# Antibody variants against a Nocardia HigA2-like protein

The antibody Fv covered a largely helical surface of a HigA2-like helix-turn-helix domain-containing protein from Nocardia. The patch ran from an acid-rich helix, through a short loop, to a neighbouring helix bearing arginines and a tyrosine.

Target sequence: MWEAITDSPEEAERLRVWADALDAVLARIDELELTPAQAAERLGVSRSRIYEMRAGKQGVYSLERLIGFGARLGLHTHLSMRKTA

Starting Fv: VH: EVQLLESGGGLVQPGGSLRLSCAASGFTEDVIRESWVRQAPGKGLEWVSSIRWLSGSTYYADSVKGRFTISRDNSKNTLYLQMNSLRAEDTAVYYCARYSVNDDSPNPWKLVWGQGTTVTVSS VL: QAVLTQPASLSASPGASASLTCTLRSGISVGNYVIYWYQQKPGSPPQYLLRYFSDSNKQQGSGVPSRFSGSKDASANAGILLISGLQSEDEADYYCMIMHGNDIVFGGGTKLTVL

In silico complex, binder last:
Amino acid sequence: MWEAITDSPEEAERLRVWADALDAVLARIDELELTPAQAAERLGVSRSRIYEMRAGKQGVYSLERLIGFGARLGLHTHLSMRKTA
Amino acid sequence: EVQLLESGGGLVQPGGSLRLSCAASGFTEDVIRESWVRQAPGKGLEWVSSIRWLSGSTYYADSVKGRFTISRDNSKNTLYLQMNSLRAEDTAVYYCARYSVNDDSPNPWKLVWGQGTTVTVSS
Amino acid sequence: QAVLTQPASLSASPGASASLTCTLRSGISVGNYVIYWYQQKPGSPPQYLLRYFSDSNKQQGSGVPSRFSGSKDASANAGILLISGLQSEDEADYYCMIMHGNDIVFGGGTKLTVL
Repeated sequence: MWEAITDSPEEAERLRVWADALDAVLARIDELELTPAQAAERLGVSRSRIYEMRAGKQGVYSLERLIGFGARLGLHTHLSMRKTA
Repeated sequence: EVQLLESGGGLVQPGGSLRLSCAASGFTEDVIRESWVRQAPGKGLEWVSSIRWLSGSTYYADSVKGRFTISRDNSKNTLYLQMNSLRAEDTAVYYCARYSVNDDSPNPWKLVWGQGTTVTVSS
Repeated sequence: QAVLTQPASLSASPGASASLTCTLRSGISVGNYVIYWYQQKPGSPPQYLLRYFSDSNKQQGSGVPSRFSGSKDASANAGILLISGLQSEDEADYYCMIMHGNDIVFGGGTKLTVL
């Protein structure tokens, strides 16, 4: 299993946002009590993809895909960026 | 059926530390997350912390952030709560809970609780 | 504002029905959440009763009598635990719970007295 090895501040920031989006999608699946089969159907993916998401597996789906999954689950994505101190 | 058994509670002075354990047995379902929930004497139920089974992602109530650490040892099928910098308001019965799913069951979702272990923080 | 609000106490007669409410704060809608219900008797840990999202997505806890049922009142933004045919053993504290984001949130509990 390839985990991300972060060589740069840019990649670290991308992974942080990706992880936040994944976390929101998974939390919504839990809130709705969707079984793996129901979540797979709702998101238009395989059941195995749901297990990969729960494992935090990187490189299988993009941030853009996660935002789309969120929309199918009734989430509205709000993005803000702050200057570093 | 799944059984959860907490241990590690006791009497400790303010500022002290304890580690709670929650041993699980008998489960066959896919575990989604495990949690610690507490109940102070004469008070209601308060969520403390959760950990996602597969990813290991952790979450904390604001009242315990920075002081408590949830973790798992999958080889021992055991959930832990490391409690540092304990305060009187942490006095409670601490329960572990497991949230699991089995797609093949007519009742696929389960939330199982342990019996609780008592933590008393007192001078 | 508390995420979940329950009345502190409720009284009802044996054989009657009790309707326990769990009201979500403004800004979140009961239609979006599975509402969990727990019973707790003095000196004992809480016991799972049931959960309710909709009539097609609900679960009765193992061994929980059918006289316990869940529902929602959308106009009140509330989950409802209905206990029909009240018995003296139903005297207990009742808690509601939701998963809210990555948190688990409990109501303050309702003490049900059967007189």

The complexes were computer models, so all structures and binding outcomes are predictions rather than measurements. Numbering is sequential along each chain. Binder residues are marked heavy or light, and all others belong to the target.

1. The first variant combined heavy S55Y and light N102D. The serine, in CDR-H2, lay against A55 and shared a backbone hydrogen bond with R54, while the asparagine, in CDR-L3, hydrogen-bonded to D23. Predicted binding was greatly reduced. The variant could not be placed reliably on the target, leaving no contacts from which to apportion the blame.

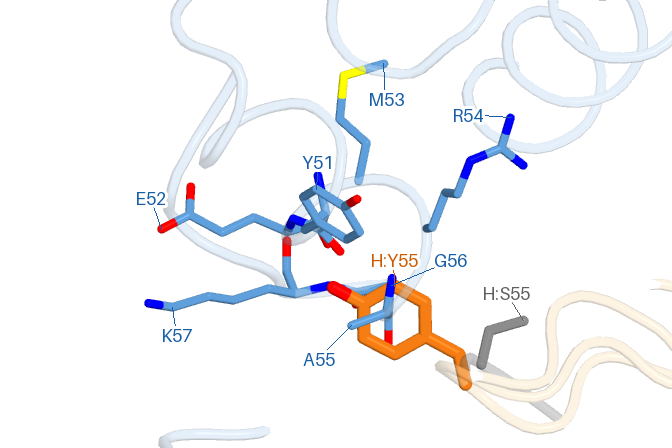
Heavy S55Y, overlaid on the starting pose near R54, A55 and G56, with the old side chain gray, the new one orange and target residues blue. In every panel, a dashed line is a polar contact in that particular model; the text goes by what most predictions agree on, which may be fewer bonds.

2. Heavy V101Q replaced a CDR-H3 valine that rested on T35 and P36. Predicted binding was essentially unchanged, and the starting design remained the baseline. Glutamine hydrogen-bonded to R54 and the L34 backbone, perhaps making up for the packing lost here and at Y51 and L32.

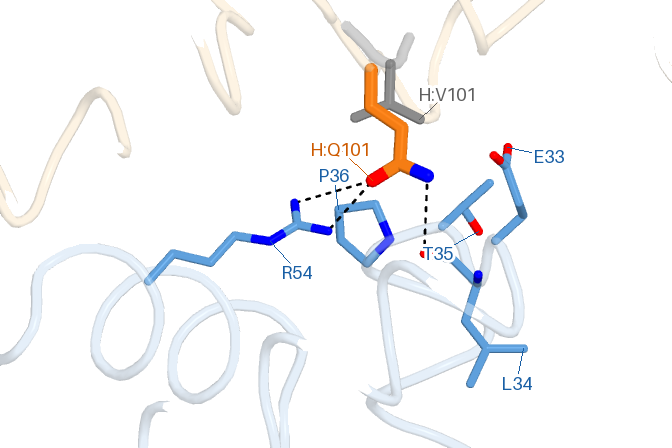
Heavy V101Q beside target L34, T35, P36 and R54.

3. Heavy R52V changed a CDR-H2 arginine that lay against L26 and formed a salt bridge with target D30, close to the positive charge of R54. The edit was predicted to be very harmful and was dropped. No trustworthy binding geometry emerged, but a short, neutral valine presumably could replace neither the arginine's reach nor its charge.

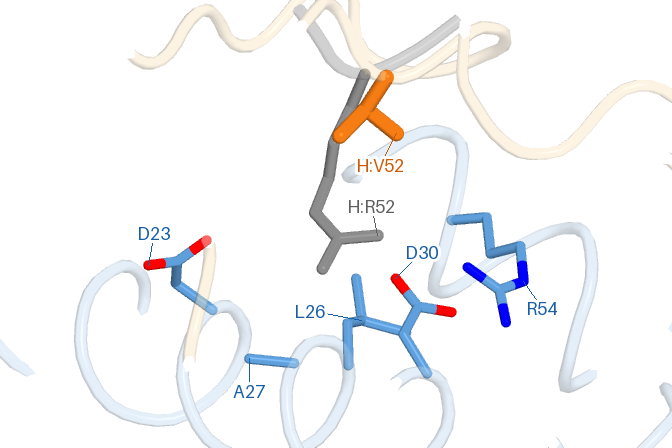
Heavy R52V with target L26, D30 and R54.

4. Heavy D103E came with light M99R. The aspartate, in CDR-H3, hydrogen-bonded to T35, touched P36 and paired with R47, while the methionine, in CDR-L3, lay across target D30 and E31. Predicted binding improved, and the pair entered the baseline. Glutamate kept the aspartate's contacts, adding packing against T35 and A37 and a hydrogen bond to the A37 backbone. Arginine covered the same acids as methionine. Extra reach toward the start of a helix and positive charge beside acids were both plausible contributors.

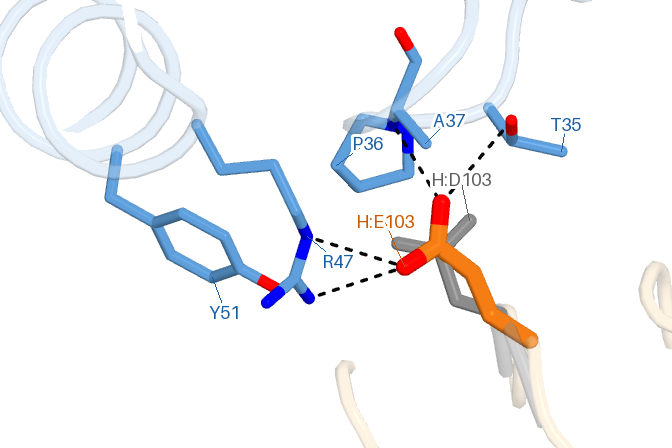
Heavy D103E among target T35, P36, A37 and R47.

5. Light N32R and light G101I altered a CDR-L1 asparagine that only grazed R28 and L32 in this baseline, and a CDR-L3 glycine whose backbone hydrogen-bonded to E31. Predicted binding was sharply reduced, and neither edit was kept. Isoleucine retained the bond to E31 and the arginine's backbone bonded to R28, so the contacts did not explain the loss. Repulsion from R28 or strain on replacing glycine may have contributed.

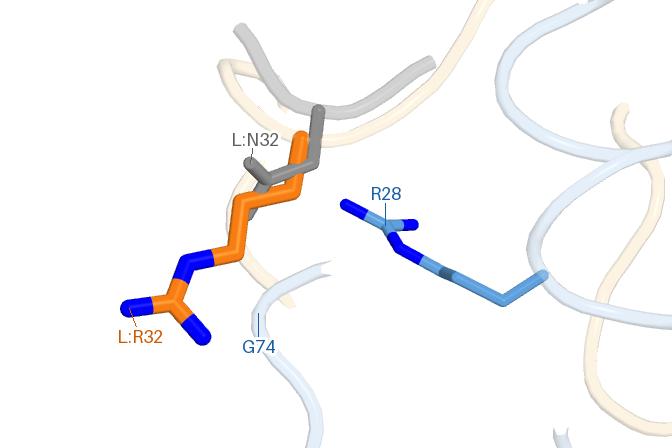
Light N32R with target R28 and G74.

6. Heavy R52S substituted serine for the arginine that contacted L26 and paired with target D30. This was predicted to be strongly harmful, and arginine stayed. Serine found no lasting partner, and light N102 lost its hydrogen bond to D23. Taken with the valine result, this suggested that the position needed a long, positive side chain.

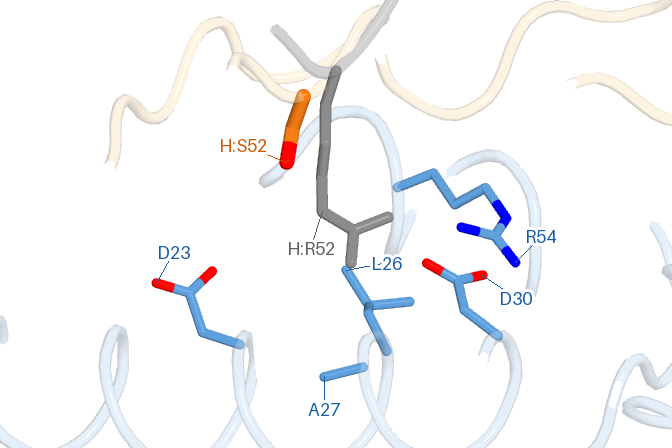
Heavy R52S near target D23, L26, D30 and R54.

7. Heavy W109F exchanged the CDR-H3 aromatic that lay along the loop formed by E33, L34 and T35. The edit was predicted to be helpful and was carried forward. Phenylalanine covered the same residues, and heavy R52 no longer sat close to R54. The smaller ring may have fitted the loop more comfortably, although its contacts showed no clear cause.

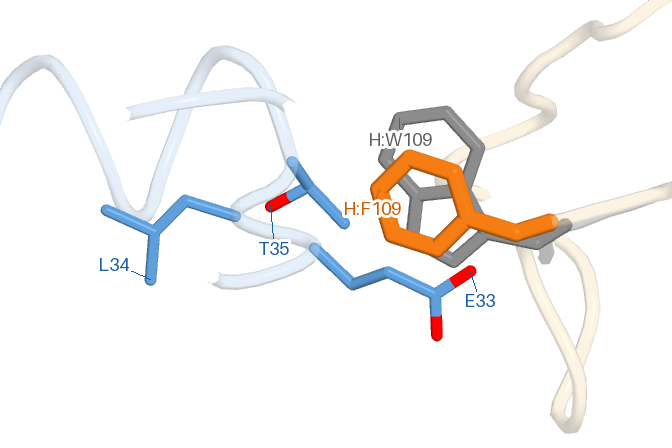
Heavy W109F against target E33, L34 and T35.

8. Heavy R33K was paired with light H100L. The arginine, in CDR-H1, formed a salt bridge with target D30, whereas the histidine, in CDR-L3, merely brushed E31. Predicted binding improved, and both edits joined the baseline. Lysine kept the bridge, leucine remained marginal, and heavy D30 gained a salt bridge to R54. A small adjustment of CDR-H1 might account for the gain, but neither edit was tested alone.

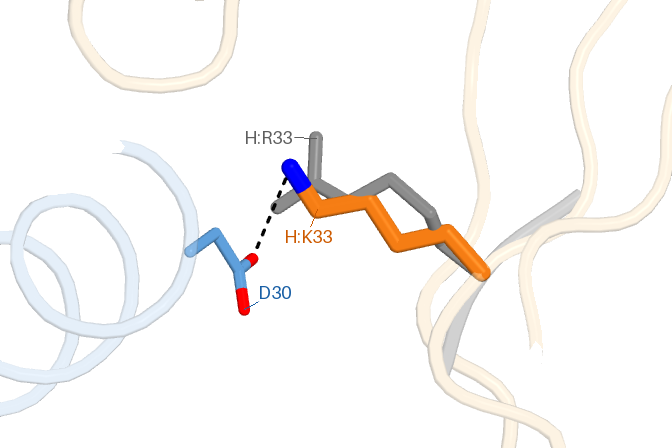
Heavy R33K beside target D30.

9. Heavy F109Y and light F53L changed two phenylalanines, the first lying along E33, L34 and T35, the second reaching from CDR-L2 to target L32. A large reduction in predicted binding left the baseline in place. Tyrosine kept the packing and hydrogen-bonded to the loop backbone, but leucine scarcely reached L32, and heavy D30 and heavy V31 lost their bonds to R54. The cost could have come from poorer packing at L32 or from a shift to accommodate the hydroxyl.

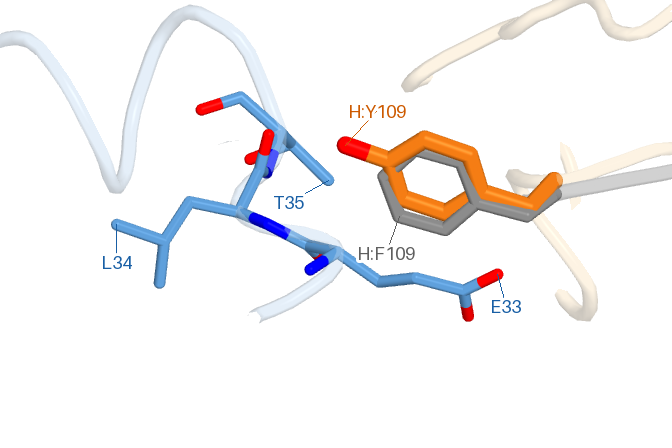
Heavy F109Y along target E33, L34 and T35.

10. Heavy K33H and light N102Y replaced the lysine paired with target D30 and the asparagine bonded to D23. Together they were predicted to be very harmful and were discarded. Histidine made only glancing contact with target D30, while tyrosine leaned on D23 and A27 without the hydrogen bond. The CDR-H1 bonds to R54 also disappeared. The added packing probably could not repay these polar losses.

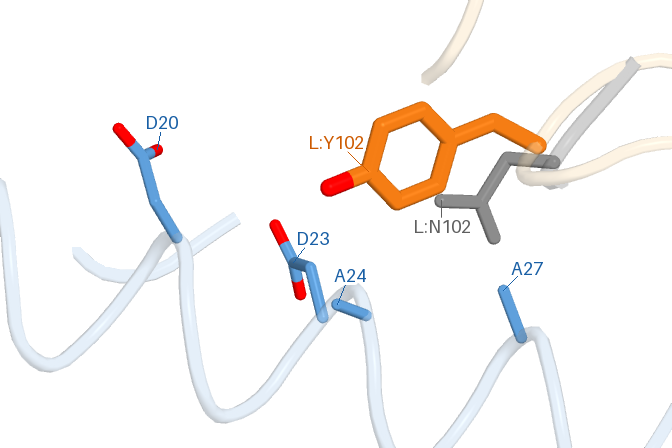
Light N102Y with target D20, D23, A24 and A27.

11. Light F53L was next combined with light R99L. The phenylalanine had contacted L32, and the arginine target D30 and E31. Predicted binding was reduced, so the baseline stood. Light L53 had no consistent contact, light L99 covered the acids without offering a complementary charge, and heavy D30 lost its bridge to R54. Either edit could have been responsible, although both variants carrying light F53L had loosened the contact with L32.

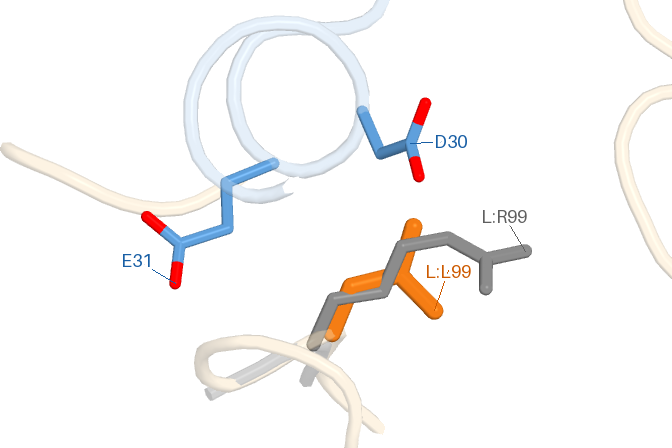
Light R99L beside target D30 and E31.

12. Light N32E changed the CDR-L1 asparagine, whose backbone hydrogen-bonded to R28 in this baseline. The edit was predicted to be harmless, but offered no advantage and was not kept. Glutamate preserved that bond and added a salt bridge to R28. The attraction may only have offset the cost of stripping water from the charges.

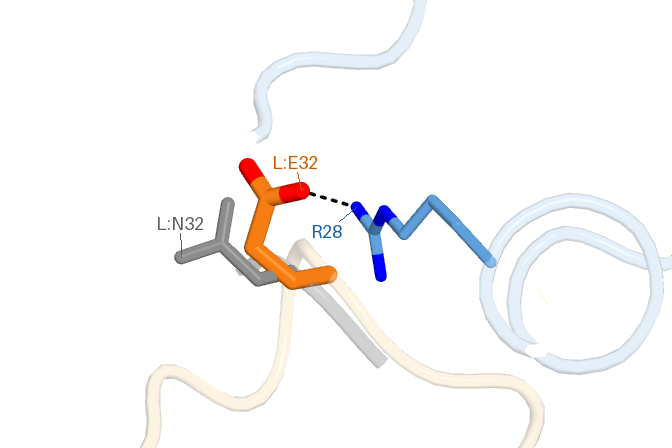
Light N32E next to target R28.

13. Heavy E103Q put an amide in place of the acid that paired with R47, touched P36 and bonded to T35 and the A37 backbone. Predicted binding was reduced, and glutamate was retained. Glutamine still reached the A37 backbone, but lost the hydrogen bond to T35 and held R47 through a hydrogen bond and packing instead of a salt bridge. CDR-H1 also lost its bonds to R54. Since the side chains are similar in size, the missing charge was the likely cause.

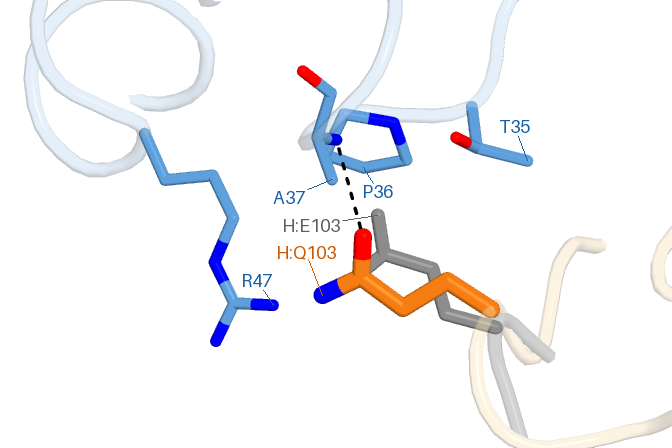
Heavy E103Q among target T35, P36, A37 and R47.

14. Heavy Y59R accompanied heavy F109N. The tyrosine, in CDR-H2, lay against D23 and hydrogen-bonded to it, while the phenylalanine spanned E33 to T35. The combination was predicted to be severely harmful and was set aside. Arginine made no stable contact, and asparagine engaged only E33, touching it and bonding to its backbone. Heavy Y99 lost its bond to E33, and CDR-H1 its bonds to R54. Removing either ring could have loosened the interface.

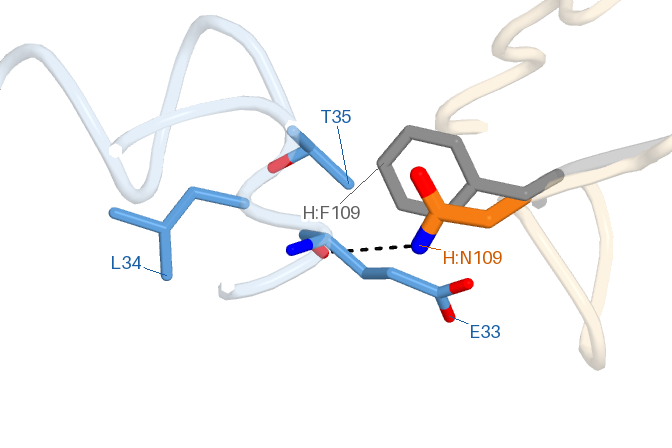
Heavy F109N with target E33, L34 and T35.

15. Light N102D, this time alone, replaced the asparagine that hydrogen-bonded to D23. Predicted binding was greatly reduced, and the edit was rejected. Aspartate put a negative charge beside D23, and the CDR-H1 bonds to R54 were lost. Exchanging a hydrogen-bond donor for a repelling acid probably did the damage. That could also account for the first variant, leaving the effect of heavy S55Y unknown.

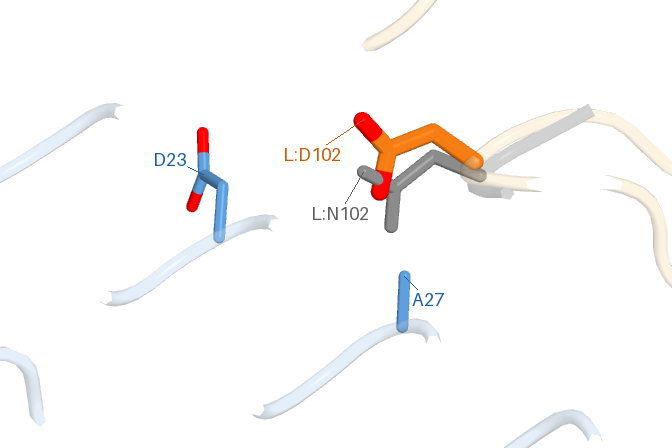
Light N102D near target D23 and A27.

The best design was variant 8, carrying heavy R33K, heavy D103E, heavy W109F, light M99R and light H100L. Its predicted binding was greatly improved over the start, and its interface was modelled with confidence.

Final Fv: VH: EVQLLESGGGLVQPGGSLRLSCAASGFTEDVIKESWVRQAPGKGLEWVSSIRWLSGSTYYADSVKGRFTISRDNSKNTLYLQMNSLRAEDTAVYYCARYSVNEDSPNPFKLVWGQGTTVTVSS VL: QAVLTQPASLSASPGASASLTCTLRSGISVGNYVIYWYQQKPGSPPQYLLRYFSDSNKQQGSGVPSRFSGSKDASANAGILLISGLQSEDEADYYCMIRLGNDIVFGGGTKLTVL

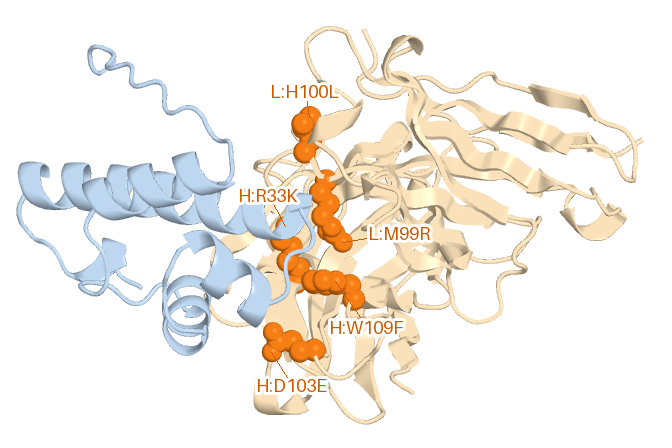
The whole final complex, with the target pale blue, the binder pale orange and side chains that differ from the start shown as orange spheres.

Along the acidic helix, the predictions favored positive charges and hydrogen-bond donors. Heavy R52 and heavy K33 paired with target D30, light R99 lay over D30 and E31, and light N102 and heavy Y59 bonded to D23. At the loop, they preferred phenylalanine to tryptophan at heavy 109, while heavy Y99, light Y36 and light R51, none of them varied, held E33. Beside R47, they favored an acid at heavy 103, with glutamate also reaching the A37 backbone.

The clearest things to avoid were a short, neutral residue at heavy 52, an acid at light 102 and loss of charge at heavy 103. Paired edits argued more tentatively for keeping light G101 and light F53, and against polar replacements at heavy 109. Extra polar contacts from heavy 101 or light 32 brought no predicted gain.